The nanobody covers a patch on the CRISPR type III-B/RAMP module-associated protein Cmr5 from Thomasclavelia, where helices present hydrophobic and charged side chains beside polar and acidic loops. Every structure and binding outcome here comes from computation, with nothing measured at the bench.

Target sequence: MNKKNVNAYITTAYDALKDSSMVENNKLTDNYKAQISAFGASIIMGNVKTAIAYFCKNKDKEVIMKVIYKTLKKGSDLKKITGADLFNDVVNETYSKDDVLEAAIAIKLAMNLFEDVEQNRVDE

Starting nanobody: QVQLVESGGGLVQAGGSLRLSCAASGFTFPIVAVYWYRQAPGKEREWVAAIIAFIDRTEYADSVKGRFTISRDNAKNTVYLQMNSLKPEDTAVYYCYVKSLGKYWGQGTQVTVSA

A model of the two together, with the target as the first chain:
């Protein structure tokens, strides 16, 4: 995996998260860090097509697939894309397994730029 | 030792302006992002603005968009919140919050906007 590719996705991943239902008022609306990690593990333990299909069947997780697709396809409109778009573009080899993994990693890193579900004061 | 010092608060009439500063020192790792939050008596703390140095972005809560501007001076390691067209509803203690390797809060500075 190329760190330069992940870095190139981070700004797009931030914008995709900010514009999605995953973020409201600079705050993650659910425990999406765990879910994106589970998605990455599903690709590694199985395959990318199966992992995407599994996440698309759950309405609460499909938003993650939409954000991945927007991260990969700069300029796409979250309101007009679905998890099926990501699946189709992996099947037709527009995006590789590594592209999807790199986007998922960039999204997880960008999540650190928002508040978690519950914000507590940290004194150090 | 990490320190965050907010300043620039005070009493101002509605329609007036204030500029808050958040001076940071003692950080051994790069500052990733700086945020402004505010908390009025009896209310939950709310996010106001962010400057995310890593990706060169500024963001604002809808309630302050167009009136407040966040900026930074890297040479002074200081972030500013320029608050224009102030309203009584903006009355609160304003906190800077710095994300680096950890999460750090300032002590707060009081802003009071009289009608």
């Amino acid at each position: 995996m190329n760190k330069k590719n992940v870095n190139a996705y981070i700004t797009t991943a931030y914008d995709a998260l900010k514009d999605s239902s995953m973020v409201e008022n600079n705050k993650l609306t659910d425990n999406y860090k765990a879910q994106i990690s589970a998605f990455g593990a599903s690709i590694i333990m199985g395959n990318v097509k199966t992992a995407i299909a599994y996440f698309c069947k759950n309405k609460d997780k499909e938003v993650i697939m939409k954000v991945i697709y927007k991260t990969l396809k700069k300029g796409s409109d979250l309101k007009k894309i679905t998890g099926a778009d990501l699946f189709n573009d992996v099947v037709n080899e527009t995006y590789s397994k590594d592209d999807v993994l790199e986007a998922a990693i960039a999204i997880k890193l960008a999540m650190n730029l928002f508040e978690d579900v519950e914000q507590n004061r940290v004194d150090e | 030792q990490v320190q965050l010092v907010e300043s620039g608060g005070g009493l101002v009439q509605a329609g007036g302006s204030l500029r808050l500063s958040c001076a940071a020192s003692g950080f051994t790792f790069p500052i990733v992002a700086v945020y402004w939050y505010r908390q009025a008596p009896g209310k939950e703390r709310e996010w106001v603005a962010a400057i995310i140095a890593f990706i060169d972005r500024t963001e604002y809560a809808d309630s302050v968009k167009g009136r407040f501007t966040i900026s930074r001076d890297n040479a002074k390691n200081t972030v500013y919140l320029q608050m224009n067209s102030l309203k009584p509803e903006d009355t609160a203690v304003y906190y800077c919050y710095v994300k680096s390797l950890g999460k750090y809060w300032g002590q707060g500075t009081q802003v009071t906007v009289s009608a």

Numbering is sequential along each chain, with no antibody scheme. At the start, the binder's CDR2 lies on the target's helical residues Ile10, Thr11, Tyr14, Asp15, Lys18 and Leu113. CDR1 and the framework meet the target's Asn25 and Asn26, while CDR3 and the framework reach the stretch from Asn112 to Asp116. Each mutant is built on and compared with the baseline, meaning the best design so far.

I55F gives a predicted loss. The binder's Ile55, in CDR2, packs against the target's Thr11 and Tyr14, whereas the phenylalanine mutant has no reliable docking position. A rigid ring may fit this helix surface less well than a compact aliphatic group.

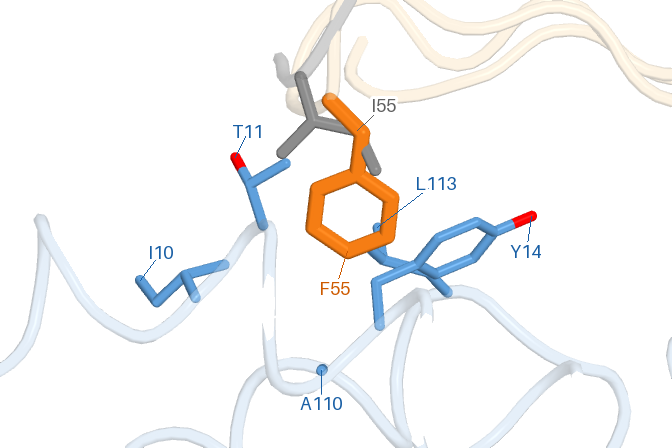
I55F overlaid on the baseline pose near target Ile10, Thr11, Tyr14 and Leu113, with the old side chain gray, the new one orange and target residues blue. In every panel, a dashed line is a polar contact in that particular model; the description keeps to bonds found in a majority of the models.

With I55W the predicted effect is also negative. Tryptophan puts an even larger ring against the target's Thr11 and Tyr14, and again the complex cannot be modelled with confidence. Extra hydrophobic area apparently does not compensate for the change in shape.

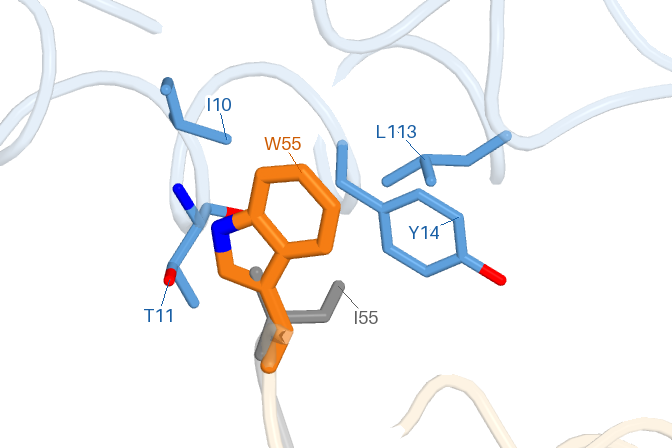
I55W overlaid on the baseline pose, with target Ile10, Thr11, Tyr14 and Leu113.

I55T is a predicted loss too, with an uncertain binding mode. Threonine keeps isoleucine's branching but is shorter and carries a hydroxyl, so bulk cannot be the only issue. The site probably needs enough nonpolar surface to cover the target's Thr11 and Tyr14.

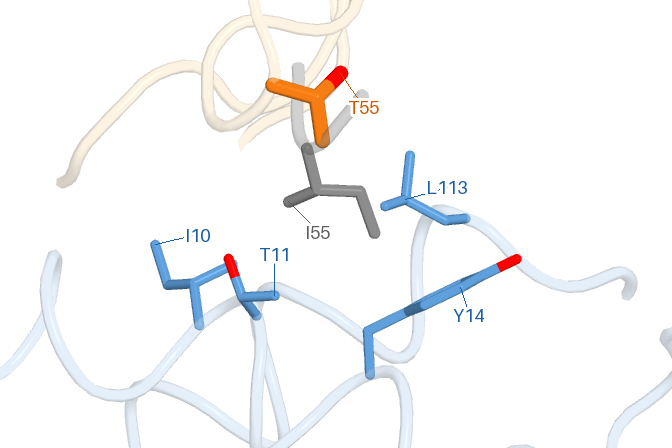
I55T beside target Ile10, Thr11, Tyr14 and Leu113.

R57Y has a negative predicted effect. Arg57 in CDR2 forms a salt bridge with the target's Asp15, which neutral tyrosine cannot reproduce. No dependable pose emerges, suggesting that the charge pair helps locate the loop.

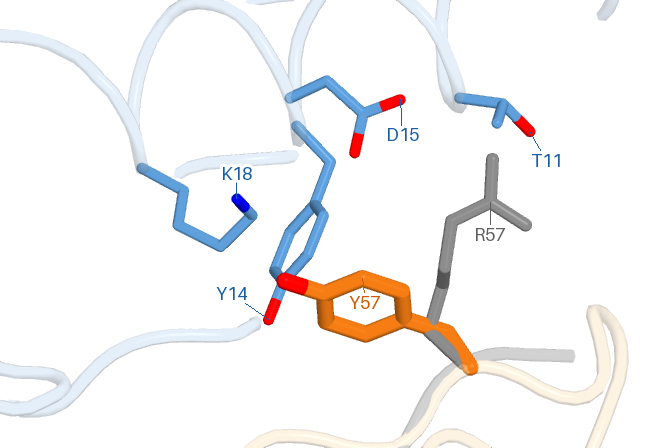
R57Y overlaid on the baseline pose, with target Thr11, Tyr14, Asp15 and Lys18.

F54E produces a predicted gain and becomes the baseline. Phe54 in CDR2 rests against the target's Ile10, while Glu54 makes no lasting contact with the target. That ring is evidently dispensable. Glutamate may suit a solvent-exposed position, but the contacts do not explain the gain.

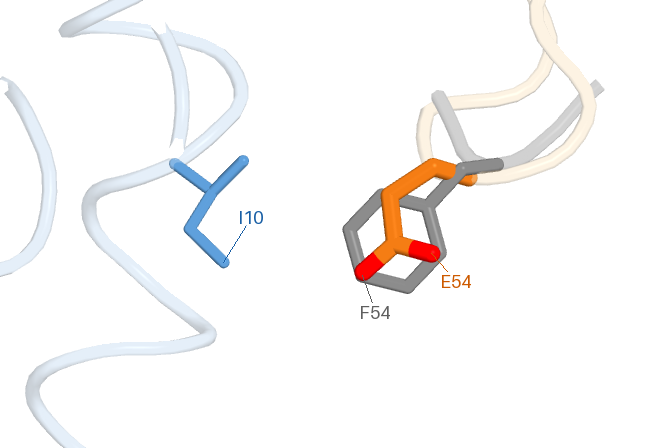
F54E with target Ile10.

On this background, I55Y brings a large predicted loss. The binder's Ile55 now sits against the target's Tyr14 and Leu113, and with tyrosine there the placement becomes unreliable. All three aromatics tried here fare poorly, which points to a site ill suited to rings.

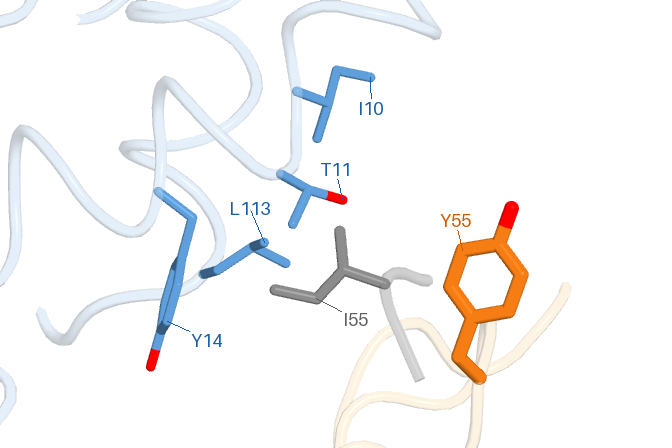
I55Y overlaid on the baseline pose, with target Ile10, Thr11, Tyr14 and Leu113.

For I52V+E59D the predicted effect is positive, and both CDR2 substitutions are kept. Val52 preserves isoleucine's packing on the target's Tyr14 and Leu113. Glu59 touches Tyr14 and Lys18 but lies close to the target's Asp15, a like charge; the shorter Asp59 retains only the Lys18 contact. The binder's Arg57 also settles onto Tyr14, while its Lys103 loses a salt bridge to Asp116. Relief of repulsion is a plausible reason for the gain, though the two substitutions cannot be credited separately.

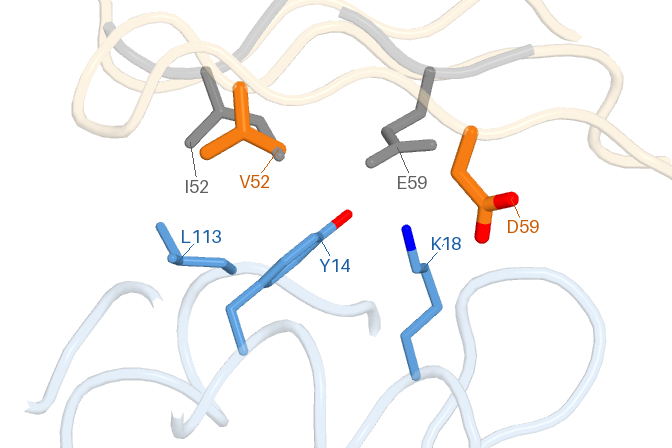
I52V+E59D with target Tyr14, Lys18 and Leu113.

T58I comes out as a predicted loss. Thr58 in CDR2 only grazes the target's Lys18, and isoleucine finds no consistent partner. New hydrogen bonds appear from the binder's Tyr37 to Asn26 and from its Asp59 to Tyr14, so the contacts leave this result unexplained.

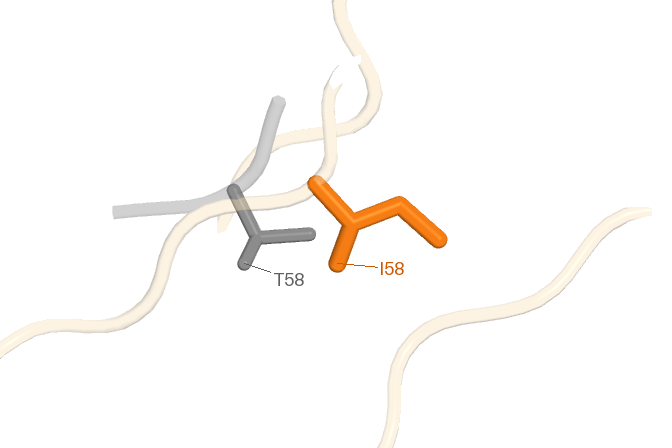
T58I, with no target residue near enough to draw.

I55T+Y97K leads to a large predicted loss. The binder gives up Ile55's packing on the target's Thr11 and Tyr14 and adds a charge in CDR3, where Tyr97 has no stable target contact. The mutant cannot be placed confidently. Threonine was already unfavorable alone on an earlier baseline, but lysine's share is unknown.

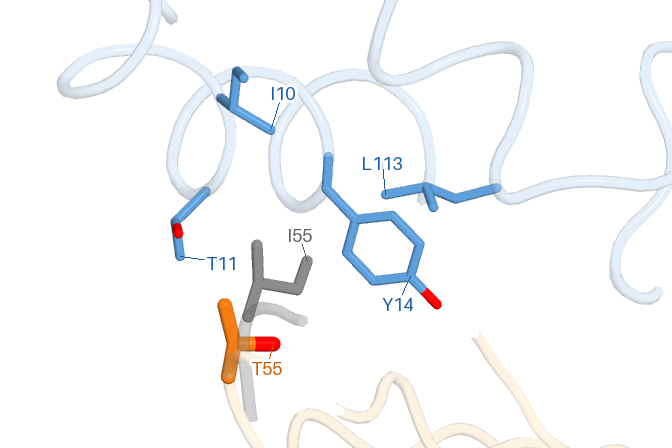
I55T from I55T+Y97K, overlaid on the baseline pose with target Ile10, Thr11, Tyr14 and Leu113.

The predicted effect of F29Y is strongly negative. Phe29 in CDR1 does not regularly touch the target, yet one added hydroxyl leaves the complex without a trustworthy pose. The interface offers no explanation; perhaps the ring packs within the nanobody and supports its loops.

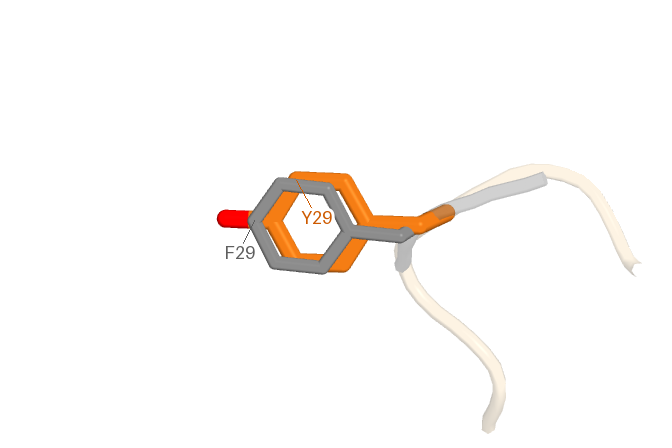
F29Y overlaid on the baseline pose, with no target residue close enough to show.

Y35N+R57N yields a predicted loss, and the binder shifts on the target. In CDR1, Tyr35's hydrogen bond to the backbone of target Leu113 gives way to one from Asn35 to Asn26. Asn57 still packs on Tyr14 but replaces the Asp15 salt bridge with hydrogen bonds to Asp15 and Lys18. Elsewhere, binder Ala33 meets Leu113, the Thr58 backbone bonds to Lys18 and Tyr97 bonds to Glu115, while Ile55 leaves Tyr14. The new contacts seem not to repay the lost ones, although neither substitution is isolated.

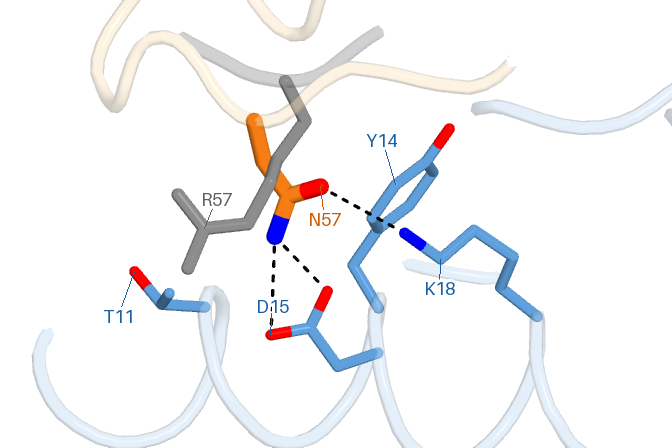
R57N from Y35N+R57N, with target Thr11, Tyr14, Asp15 and Lys18.

K99H is negative in its predicted effect. Lys99 in CDR3 hydrogen bonds to the target backbone at Asn112 and Phe114, whereas histidine merely leans on Asn112. The binder's Ile31 picks up Ile10 and Leu113, and its Ala33 also reaches Leu113. Even so, lysine's long, flexible donor appears better suited to those backbone carbonyls.

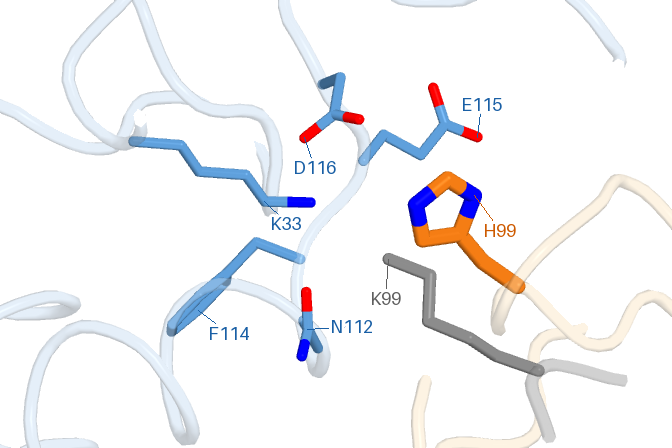
K99H with the old binder overlaid on the new pose, showing target Lys33, Asn112, Phe114, Glu115 and Asp116.

V32P+A53I+I55L+T58I delivers a predicted gain, and all four carry forward. Leu55 extends the packing from the target's Thr11 and Tyr14 to include Ile10 and Leu113, plausibly because leucine branches farther from the backbone. Pro32 in CDR1 loses valine's marginal touch on Leu113, position 53 in CDR2 stays without a steady partner, and Ile58 brushes Lys18 as threonine did. The binder's Tyr37 and Tyr97 gain hydrogen bonds to Asn26 and Glu115, respectively. Its Lys99 loses the Asn112 bond and approaches the target's like-charged Lys33. Leu55 is an appealing explanation, but the gain belongs to the set, which includes a substitution that was unfavorable alone.

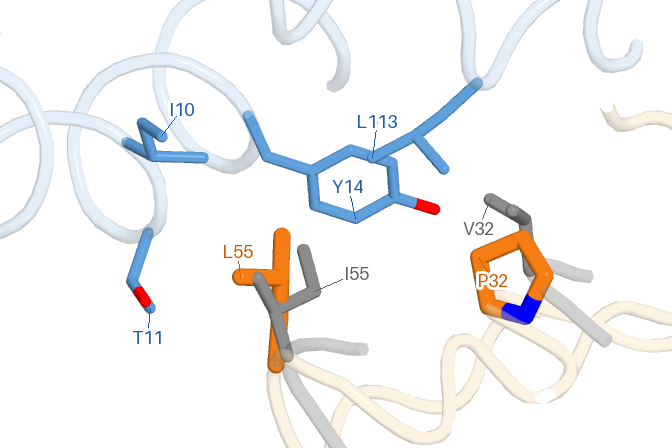
I55L and V32P from this mutant, with target Ile10, Thr11, Tyr14 and Leu113.

V34T+V52P+L55I+D59E incurs a large predicted loss, and no convincing complex forms in the model. It removes Leu55's broad packing and restores the glutamate that previously lay near the target's Asp15. It also puts proline, which constrains the backbone, where Val52 meets Tyr14 and Leu113, and makes the noncontacting CDR1 position 34 polar. Any of these could contribute.

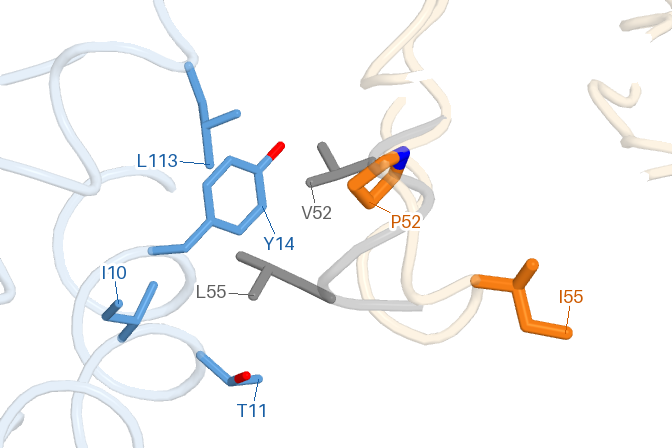
L55I and V52P from this mutant, overlaid on the baseline pose with target Ile10, Thr11, Tyr14 and Leu113.

Y104S registers a predicted loss. Neither side chain at this CDR3 position holds a target contact. However, the binder's Tyr97 loses its packing and hydrogen bond with Glu115, and Tyr37 loses its bond to Asn26, although Lys99 regains Asn112. Tyr104 may help position the residues that do touch the target.

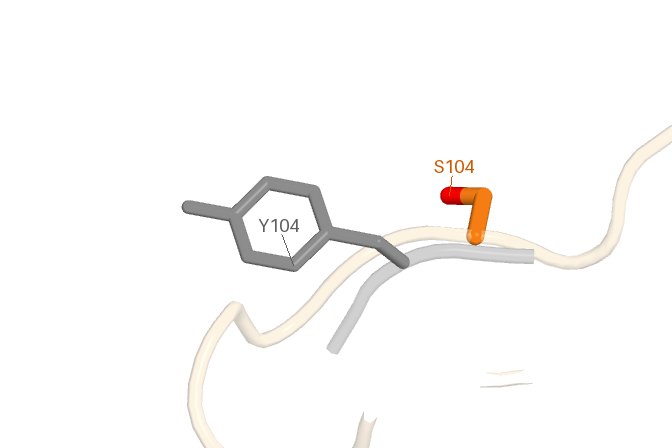
Y104S with the old binder overlaid on the new pose, and no target residue near enough to draw.

With Y104M the predicted effect is likewise negative. Methionine also stays off the target, and the same Tyr97 and Tyr37 contacts disappear, with Tyr37 bonding to Glu115 instead. Since a sizeable hydrophobic replacement shares serine's problem, the tyrosine ring or its hydroxyl may provide the support.

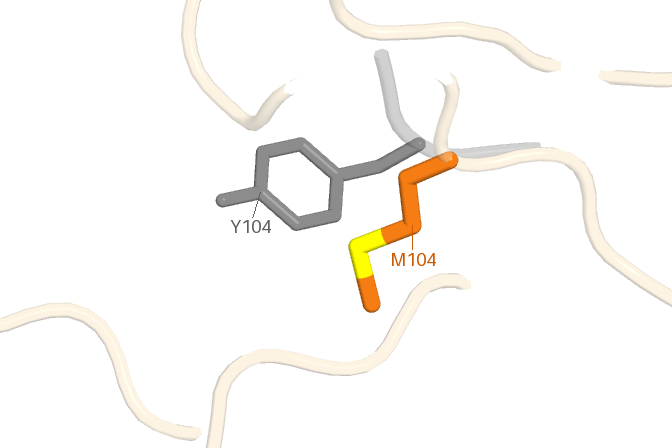
Y104M, with no target residue close enough to show.

The best design overall carries V32P+I52V+A53I+F54E+I55L+T58I+E59D. It represents a large predicted gain over the start, with a moderately confident modelled interface.

Final nanobody: QVQLVESGGGLVQAGGSLRLSCAASGFTFPIPAVYWYRQAPGKEREWVAAIVIELDRIDYADSVKGRFTISRDNAKNTVYLQMNSLKPEDTAVYYCYVKSLGKYWGQGTQVTVSA

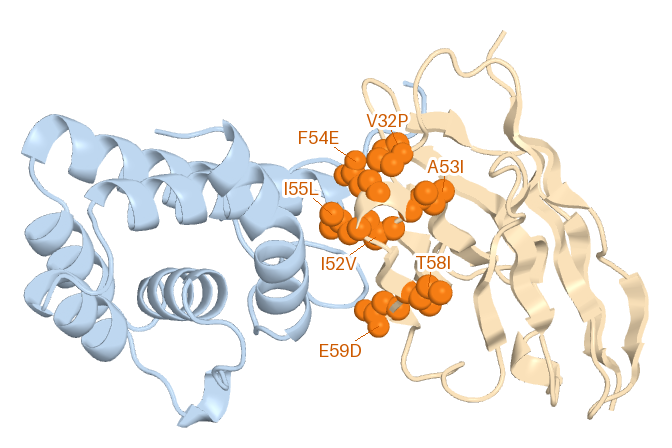
The whole final complex, with the target pale blue, the binder pale orange and side chains that differ from the start as orange spheres.

For this target, the predictions favor aliphatic side chains on the patch formed by its Ile10, Thr11, Tyr14 and Leu113, supplied by binder Val52 and Leu55. Beside that patch, they favor arginine at 57 to pair with target Asp15, and the best design uses a short aspartate at 59 against Lys18. Binder Tyr35, Tyr37 and Trp47 cover the Asn25 and Asn26 loop, with Tyr35 also bonding to the Leu113 backbone. At the acidic loop, Tyr97 and Lys103 engage target Glu115, while Lys99 donates a hydrogen bond to the Phe114 backbone.

The predictions disfavor aromatics or threonine at binder position 55, tyrosine at 57 and histidine at 99, and hint that an acid reaching toward target Asp15 is best avoided. Position 54 does well with glutamate and needs no direct contact. Phe29 and Tyr104 are worth keeping, since replacing them costs predicted binding even though neither steadily touches the target.